Antibody edits at the interface with a long-chain-fatty-acid--CoA ligase

Target, from Streptomyces ipomoeae (possibly a single domain): MVEGYPMAPLEIEQAIAAHPDVAAALVFGVPDADTGERAIALVEPEPGRRIDPAALLDHLSGRLGAYKHPSEIAVVEKLPVLSSGKLGRQRLAAEYTSSHTG

Starting antibody Fv: VH: EVQLVESGGGLVQPDGSLRLSCAVSGYTFSNKGFWNWIRQTPGKGLEWVASVLLDTIKNYNPSVKGRITISRDGSKNTFYLQMNSLRAEDTAVYYCAKRVSGNGGYALDVWGQGTLVTVSS VL: DIQLTQSPSSLSASVGDRVTITCRASKSIRFGSNNRLNWYQQKPGRAPKLLIYAASNLGSGVPSRFSGSGSGTDFTLTISSLQPEDFATYYCQQYYILPYTFGQGTKVEIK

Backbone model:
Amino acid sequence: MVEGYPMAPLEIEQAIAAHPDVAAALVFGVPDADTGERAIALVEPEPGRRIDPAALLDHLSGRLGAYKHPSEIAVVEKLPVLSSGKLGRQRLAAEYTSSHTG
Amino acid sequence: EVQLVESGGGLVQPDGSLRLSCAVSGYTFSNKGFWNWIRQTPGKGLEWVASVLLDTIKNYNPSVKGRITISRDGSKNTFYLQMNSLRAEDTAVYYCAKRVSGNGGYALDVWGQGTLVTVSS
Amino acid sequence: DIQLTQSPSSLSASVGDRVTITCRASKSIRFGSNNRLNWYQQKPGRAPKLLIYAASNLGSGVPSRFSGSGSGTDFTLTISSLQPEDFATYYCQQYYILPYTFGQGTKVEIK
């Protein structure tokens, strides 16, 4: 839930994936002290392409309301294979959160 | 406190293989999000080699891609760097480093003392 | 790749001096309000130690005489009053895009 809205990871993923240099995106929510929940995006580039995270964020400004923008974009070589949507995202969120608690 | 200790360095022939280990102690085990191998030479300084993000997402410096694999053994709190087809330019001190604090960023706040790999010419 | 260029490459200074080291990125490394730059200190024969994360945040246990500033492409590490234990090499590091890269280092020596 981002700023009182339920987080819609698929909507954010689709908006990111519309960028021509993006092969795929994977979005999940994590707890946030200020907003309740914030979106984290993992992004896999098309082969041979480079992605500038700030430019990708600008790309989203015409497609998503600002409150839906991911708070973090991590560009990775290869996205993980998830077993299924919600459960896979919940596992990533848990692993992200545990890395922030030590 | 969290401590990292590298091992497995040594002298190796060109085109040879070597496996480095990083033993982690002093913390409760978890998939602690951001794990890295960094290498250093006197002439080139610090170079990022590879990372594991969220236990499953592996990234490699293009300079080593295809020759290096990182992995983790959670039951032993050990991280590995498998190096193959070694070249003279791979000679360096290899550090394992990770983020431990929850204060954000991808800052590496715990480092091992390093292990030297020498590839004979 | 993002190249980080530090200035100066080396400097000589006395205990008590104010020391300033700069790091310039070949392109902006700012995402929103977050500048994806870290500073590390390294003494001979030892591993790097985190000083500053996200451009301006002090690492755990780091003395308050260290501070970081800057945004976008231009960043500064400041030591307000140099102490004997601060003679070391200092590196900036970006984590904005892969491959992650380090500056070439700035060696701070006793004058």
């Amino acid at each position: 839930m981002v700023e009182g809205y339920p987080m819609a990871p698929l909507e954010i993923e689709q908006a990111i994936a519309a960028h021509p240099d993006v092969a795929a995106a994977l979005v999940f929510g994590v707890p946030d002290a200020d907003t309740g929940e914030r979106a984290i995006a993992l992004v896999e580039p098309e082969p041979g392409r480079r992605i500038d995270p700030a430019a990708l964020l600008d790309h989203l400004s015409g497609r998503l309301g600002a409150y839906k923008h991911p708070s973090e974009i991590a560009v990775v070589e290869k996205l993980p294979v998830l077993s299924s949507g919600k459960l896979g995202r919940q596992r990533l969120a848990a692993e992200y959160t545990s890395s922030h608690t030590g | 406190e969290v401590q990292l200790v590298e091992s497995g360095g040594g002298l190796v022939q060109p085109d040879g293989s070597l496996r480095l280990s990083c033993a982690v102690s002093g913390y409760t085990f978890s998939n602690k999000g951001f794990w890295n191998w960094i290498r250093q030479t006197p002439g080139k300084g610090l170079e990022w080699v590879a990372s594991v993000l969220l236990d499953t997402i592996k990234n490699y410096n293009p300079s080593v891609k295809g020759r290096i694999t990182i992995s983790r053994d959670g039951s032993k709190n050990t991280f590995y760097l498998q190096m193959n087809s070694l070249r003279a330019e791979d000679t360096a001190v290899y550090y394992c480093a990770k983020r431990v604090s929850g204060n954000g960023g991808y800052a590496l706040d715990v480092w091992g003392q390093g292990t030297l790999v020498t590839v004979s010419s | 790749d993002i190249q980080l260029t530090q200035s100066p490459s080396s400097l000589s200074a006395s205990v008590g001096d104010r020391v300033t080291i700069t790091c310039r990125a070949s392109k902006s490394i700012r995402f929103g309000s977050n500048n994806r730059l870290n500073w590390y200190q390294q003494k001979p024969g030892r591993a790097p130690k985190l000083l500053i994360y996200a451009a301006s945040n002090l690492g755990s246990g780091v003395p308050s005489r260290f501070s970081g500033s800057g945004s976008g492409t231009d960043f500064t590490l400041t030591i307000s009053s140099l102490q004997p234990e601060d003679f070391a090499t200092y590196y900036c590091q970006q984590y904005y895009i892969l491959p992650y890269t380090f500056g070439q280092g700035t060696k701070v020596e006793i004058k």

The site spans target residues R50 to L57, E72 to P80 and L92 to H100, along with F28 and L42. At the start, the light chain meets the first stretch, the heavy chain meets the C-terminal one, and they share the middle. Numbering is sequential along each chain. All structures and outcomes are computed: a prediction, with no laboratory measurement, decides how each mutant compares with the best design so far.

The first mutant combines heavy-chain L54Y and light-chain L98F. L54, in CDR-H2, packs against target F28, L42, L92, E95 and Y96, while the backbone of L98, in CDR-L3, hydrogen-bonds to target R50. The pair is predicted to be damaging. The tyrosine loses the E95 contact and the phenylalanine makes no lasting contact, so either ring may fit less well than leucine.

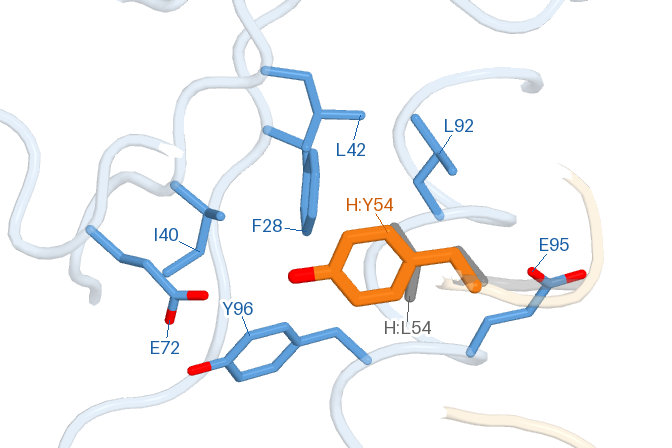
Heavy-chain L54Y among target F28, L42, L92, E95 and Y96, with the old side chain gray, the new one orange and the target blue. Here and below, any dashes link polar atoms that lie close in one sampled model; the discussion ignores those that don't recur across predictions.

Heavy-chain Y106F comes with light-chain I97E. Y106, in CDR-H3, rests on target E72 and hydrogen-bonds to it; I97 grazes target R50 and I51. The prediction is severely damaging, with no reliable pose. Phenylalanine lacks the hydroxyl that suits a carboxylate partner, although the new charge near target D52 could also be responsible.

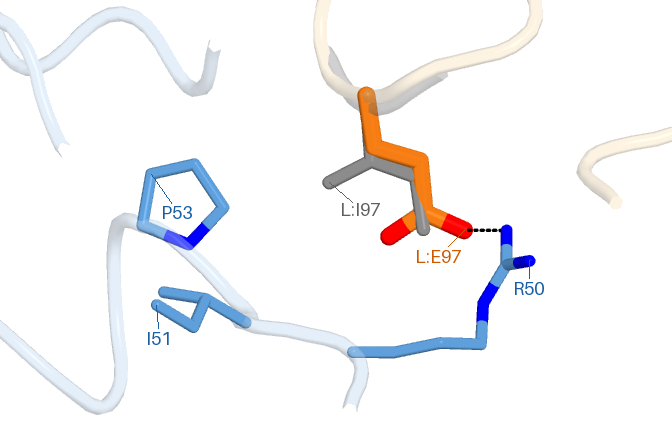
Light-chain I97E near target R50, I51 and P53.

Heavy-chain L54N and V100Y alter the leucine in the largely hydrophobic patch and a CDR-H3 valine that brushes target S99. Together they are predicted to be highly damaging. The antibody cannot be placed with confidence, perhaps because a polar amide suits that patch poorly or the tyrosine crowds its loop.

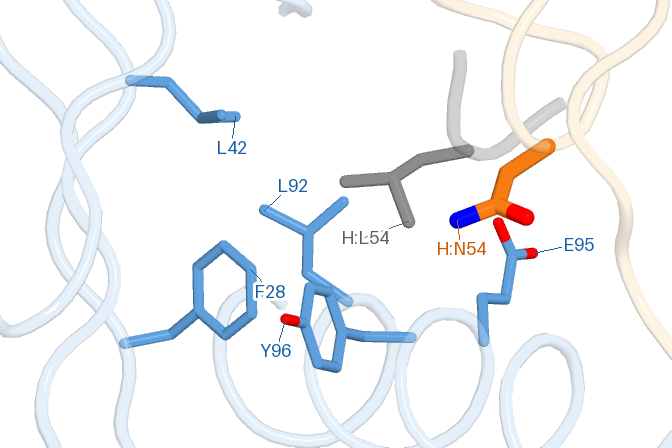
Heavy-chain L54N laid onto the earlier pose, with target F28, L42, L92, E95 and Y96.

Heavy-chain L54I changes the same leucine, alongside light-chain K27A at a CDR-L1 lysine just reaching target D52. This mutant is also predicted to be severely damaging and has no dependable pose. Isoleucine is hydrophobic but branches nearer the backbone, so shape may matter, as may the loss of a positive charge beside D52.

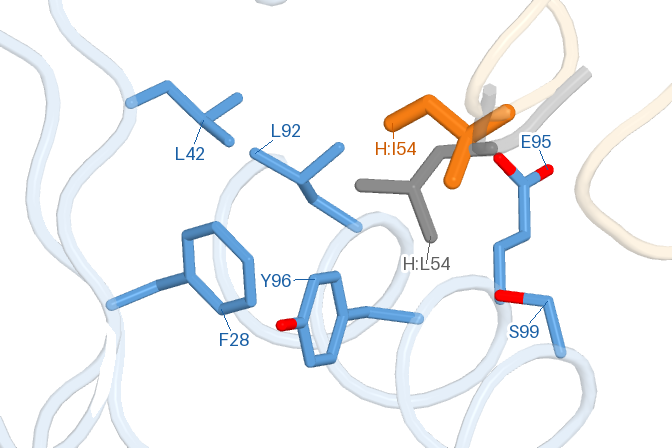
Heavy-chain L54I with target F28, L42, L92, E95 and Y96.

Heavy-chain G102Q and Y106N both lie in CDR-H3, where G102 shares a backbone hydrogen bond with target H100 and Y106 engages target E72. The predicted effect is strongly damaging, and no clear pose emerges. Asparagine may be too short to replace the tyrosine, but the glutamine's share is unknown.

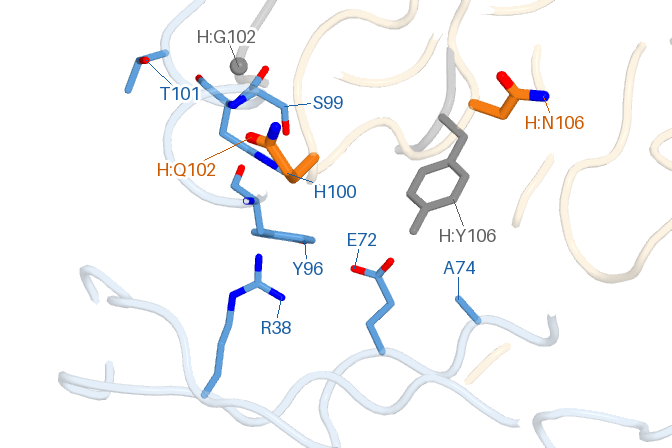
Heavy-chain G102Q and Y106N laid onto the earlier pose, with target E72, Y96, S99 and H100.

Heavy-chain K32F and S101N replace a CDR-H1 lysine that skims target S98 and S99 and a CDR-H3 serine that skims target S99 and H100. The combination is predicted to be advantageous and becomes the best design so far. F32 packs on S99, N101 touches it only lightly, and light-chain K27 gains a salt bridge to target D52. The ring may offer a broader packing surface than lysine, though neither edit is tested alone.

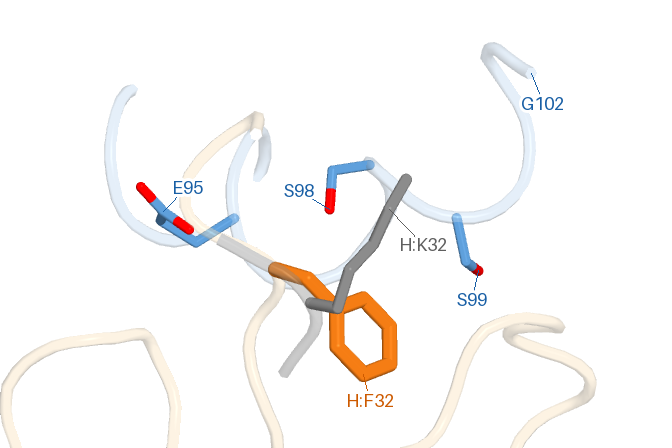
Heavy-chain K32F near target E95, S98 and S99.

Heavy-chain G102Y is paired with light-chain R36K. The glycine now only brushes target S99, and the CDR-L1 arginine hydrogen-bonds to the backbone of target I73. Predicted to be advantageous, both edits are carried forward. Y102 hydrogen-bonds to target H100, while K36 keeps just a faint contact with target E72. The pose shifts: heavy-chain L54 leaves target F28, L42 and Y96, heavy-chain G33 and L53 engage target E95, and heavy-chain F34 packs on target Y96. The gain may come from this reseating along the C-terminal helix.

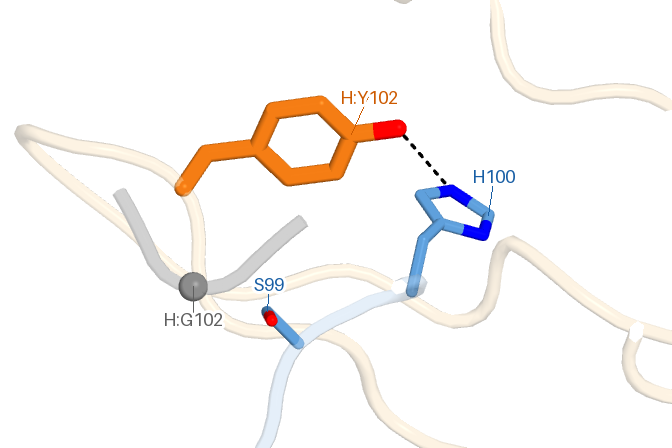
Heavy-chain G102Y with target S99 and H100.

Heavy-chain Y60N accompanies light-chain F31W. The backbone of Y60, in CDR-H2, bonds to target E77, and F31, in CDR-L1, nestles among target P53, A54, L57, S71, E72 and I73. The mutant is predicted to be highly damaging, leaving the pose uncertain. Tryptophan may be too large for that site, or the tyrosine may support its own loop.

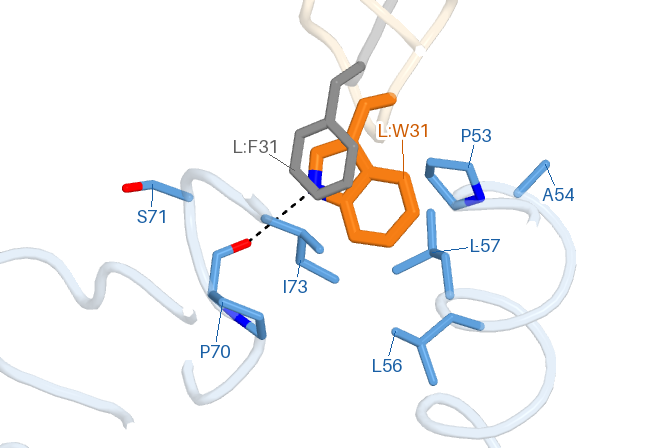
Light-chain F31W among target P53, A54, L57, S71 and I73.

Heavy-chain G33T and light-chain R30Y change a CDR-H1 glycine whose backbone bonds to target E95 and a CDR-L1 arginine at the fringe of target A54. The outcome is predicted to be severely damaging, again without a trustworthy pose. A side chain at position 33 could disturb the backbone's close approach, though the tyrosine cannot be excluded.

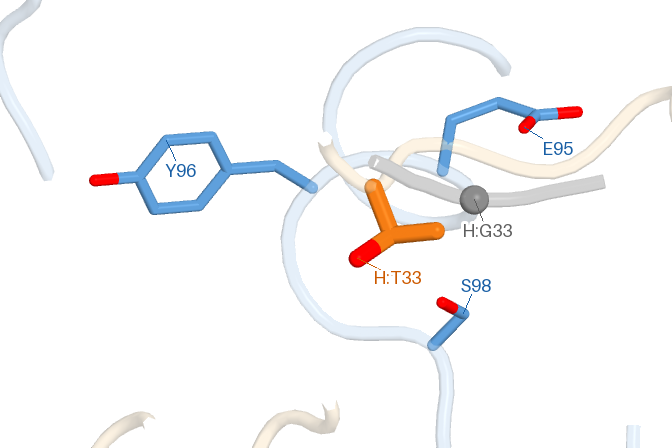
Heavy-chain G33T laid onto the earlier pose, with target E95, Y96 and S98.

In heavy-chain F29Y and K98R, the CDR-H1 phenylalanine grazes target E95, and the CDR-H3 lysine hydrogen-bonds to target S98 and the S99 backbone. These conservative edits are predicted to be strongly damaging. Neither new residue holds a contact, and the pose moves, gaining contacts with target H100 and T101 but breaking the salt bridge from heavy-chain R72 to target E95. Arginine's bulkier tip may not fit where lysine does.

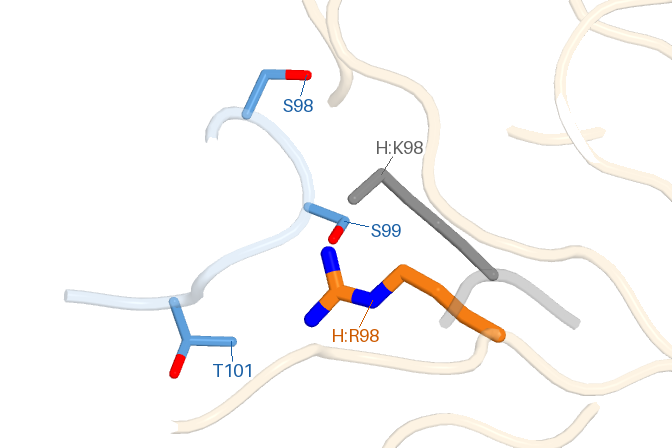
Heavy-chain K98R near target S98, S99 and T101.

Heavy-chain N101Q joins light-chain L98N. N101 by now packs on target T97, hydrogen-bonds to its backbone and pairs backbones with target S98; L98 lightly touches target R50 and V75 to E77. The edits are predicted to be tolerated, with little change, and are not kept. Q101 loses the T97 bond but retains the packing and the S98 pairing, which may suffice. N98 barely reaches V75.

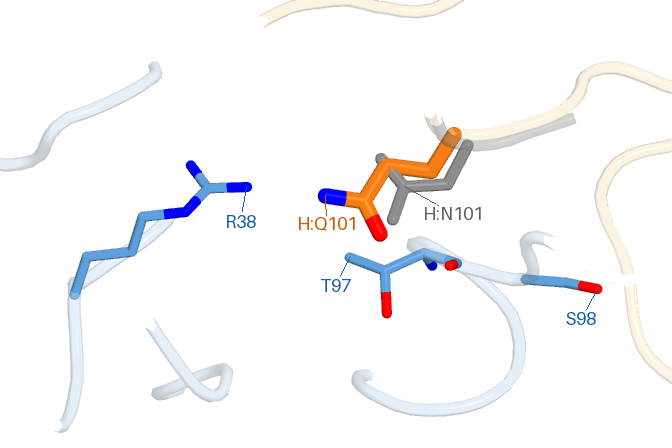
Heavy-chain N101Q with target R38, T97 and S98.

Heavy-chain R99S and Y102T shorten two CDR-H3 residues: R99 lies against target Y96 and bonds to its backbone, and Y102 bonds to target H100. The prediction is heavily damaging. Both replacements make only glancing contacts, and heavy-chain G33 and L53 lose their hold on the helix. The small side chains probably lack the necessary reach.

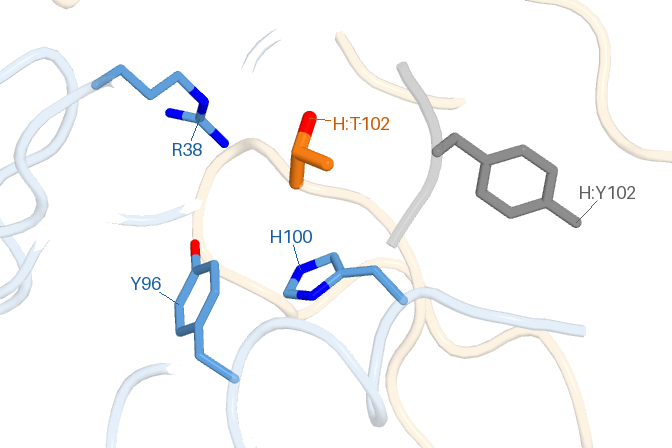
Heavy-chain Y102T, with the old binder laid onto the new pose, near target R38, Y96 and H100.

Heavy-chain N31D and R99F change a CDR-H1 asparagine that brushes target E95, S98 and G102, and the same arginine. This pair is predicted to be severely damaging. Neither new residue keeps a contact, and heavy-chain F34, K98 and V100 lose contacts too. Phenylalanine cannot supply arginine's side-chain hydrogen bonds, and aspartate may be repelled by E95.

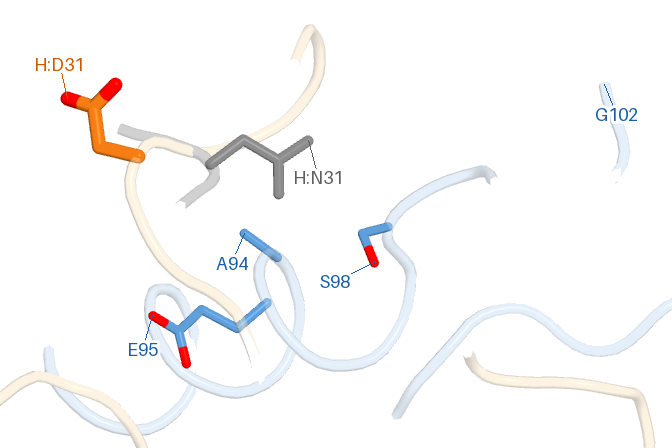
Heavy-chain N31D near target A94, E95, S98 and G102.

Heavy-chain N101T and light-chain K36H replace the asparagine at target T97 and S98 and the lysine grazing target E72. A strongly damaging effect is predicted. T101 merely brushes target Y96, H36 has no stable contact, and light-chain Y96 stops packing on target D52. Short, branched threonine may be unable to sit as the two amides do.

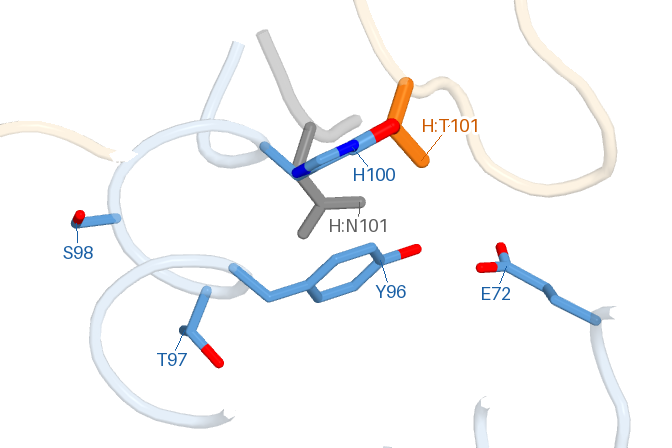
Heavy-chain N101T with target Y96, T97, S98 and H100.

Heavy-chain F29L and light-chain R30K alter residues that only skim target E95 and A54, respectively. The mutant is predicted to be tolerated, about level with the best design so far, which stays. L29 loses its contact, K30 still skims A54, and light-chain I97 gains packing on target P53. Similar chemistry at peripheral positions probably costs little.

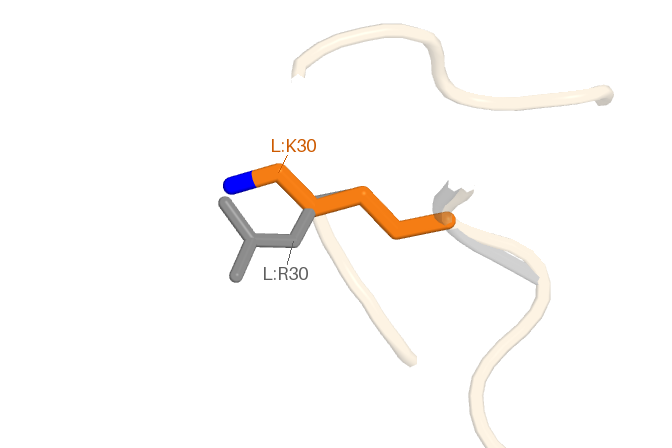
Light-chain R30K, with no target residue close enough to be drawn.

Heavy-chain G33R and N101M revisit the glycine bonded to target E95 and the asparagine at target T97 and S98. They are predicted to be highly damaging. R33 forms a salt bridge with E95, but M101 moves to target Y96 and H100, and heavy-chain L53 and L54 lose packing on target E95 and R91, respectively. The new charge pair apparently cannot offset the lost fit.

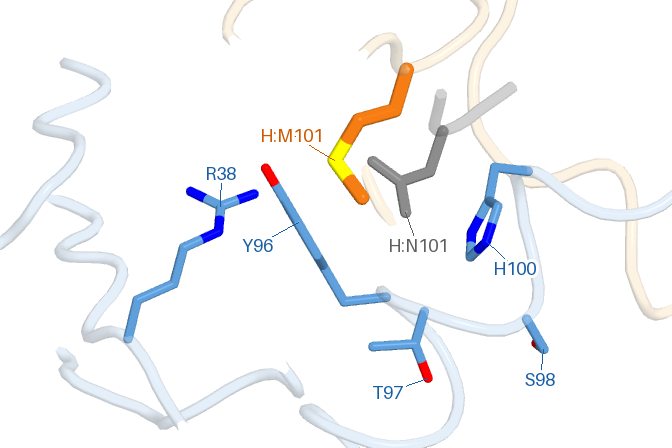
Heavy-chain N101M with target Y96, T97, S98 and H100.

Heavy-chain I57L and light-chain F31S affect a CDR-H2 isoleucine resting on target V76 and P80 and the phenylalanine beside target P53, L57 and I73. The pair is predicted to be severely damaging, with no credible pose. Serine would leave that hydrophobic site largely empty, a plausible cause, though the leucine may contribute.

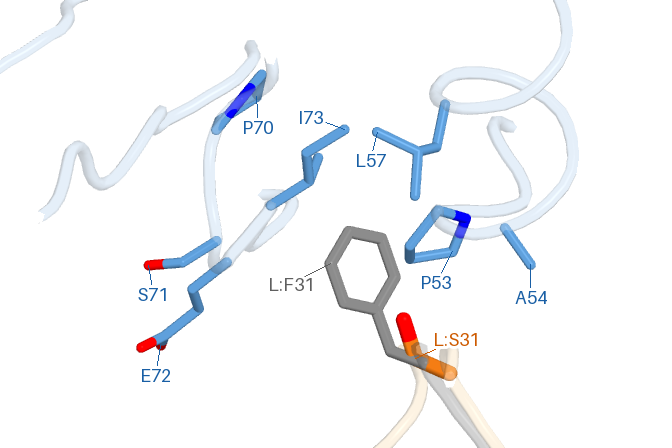
Light-chain F31S laid onto the earlier pose, with target P53, A54, L57 and I73.

Heavy-chain F32Y and light-chain I97N change residues now in only slight contact, with target E95 and target I51 to P53, respectively. This mutant is predicted to be advantageous and is kept. Y32 packs on target A94 and E95, while N97 bonds to the I51 backbone and packs on target V75. Light-chain L98 settles on target V75 and V76, and the backbone bond to E95 passes from heavy-chain G33 to L54. Both edits appear to firm up loose contacts, the amide supplying a bond that isoleucine's side chain cannot.

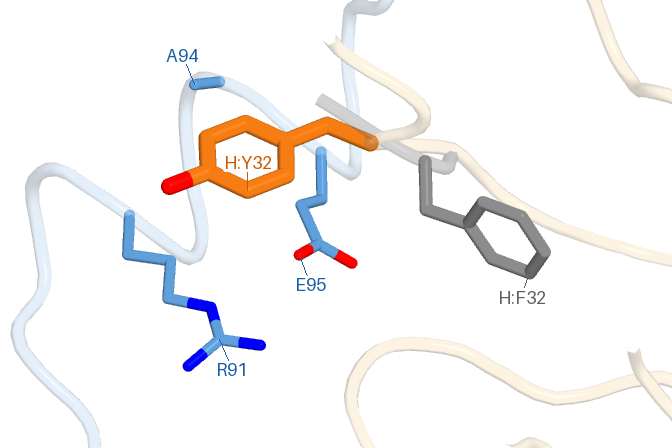
Heavy-chain F32Y with target R91, A94 and E95.

That mutant is the best design overall, predicted to be far better than the start and to have a well-defined interface. It carries heavy-chain K32Y, S101N and G102Y and light-chain R36K and I97N.

Final design: VH: EVQLVESGGGLVQPDGSLRLSCAVSGYTFSNYGFWNWIRQTPGKGLEWVASVLLDTIKNYNPSVKGRITISRDGSKNTFYLQMNSLRAEDTAVYYCAKRVNYNGGYALDVWGQGTLVTVSS VL: DIQLTQSPSSLSASVGDRVTITCRASKSIRFGSNNKLNWYQQKPGRAPKLLIYAASNLGSGVPSRFSGSGSGTDFTLTISSLQPEDFATYYCQQYYNLPYTFGQGTKVEIK

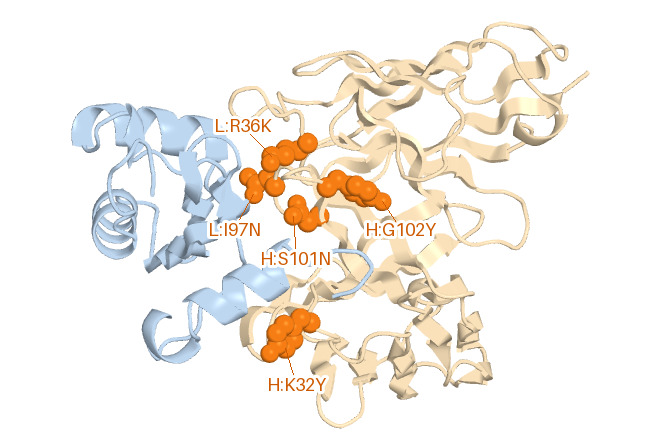
The final complex, with the target pale blue, the antibody pale orange and the side chains that differ from the start as orange spheres.

Because every mutant has two edits, preferences at single positions remain inferences. Along the target's C-terminal helix and tail, the predictions favor heavy-chain leucines at 53 and 54 against target L92 and E95, tyrosines at 32 and 102, glycine at 33, lysine at 98 and arginine at 99 for hydrogen bonds, and an amide at 101. They also favor heavy-chain Y106 on target E72 and I57 on target V76 and P80. In the light chain, they favor F31 in the hydrophobic site at target P53, L57 and I73, K27 and Y96 at target D52, and asparagine at 97 by the target I51 backbone. They argue against resizing or reshaping the closely packed hydrophobic residues, shortening the CDR-H3 side chains that reach the target, and adding negative charge near target D52 or E95.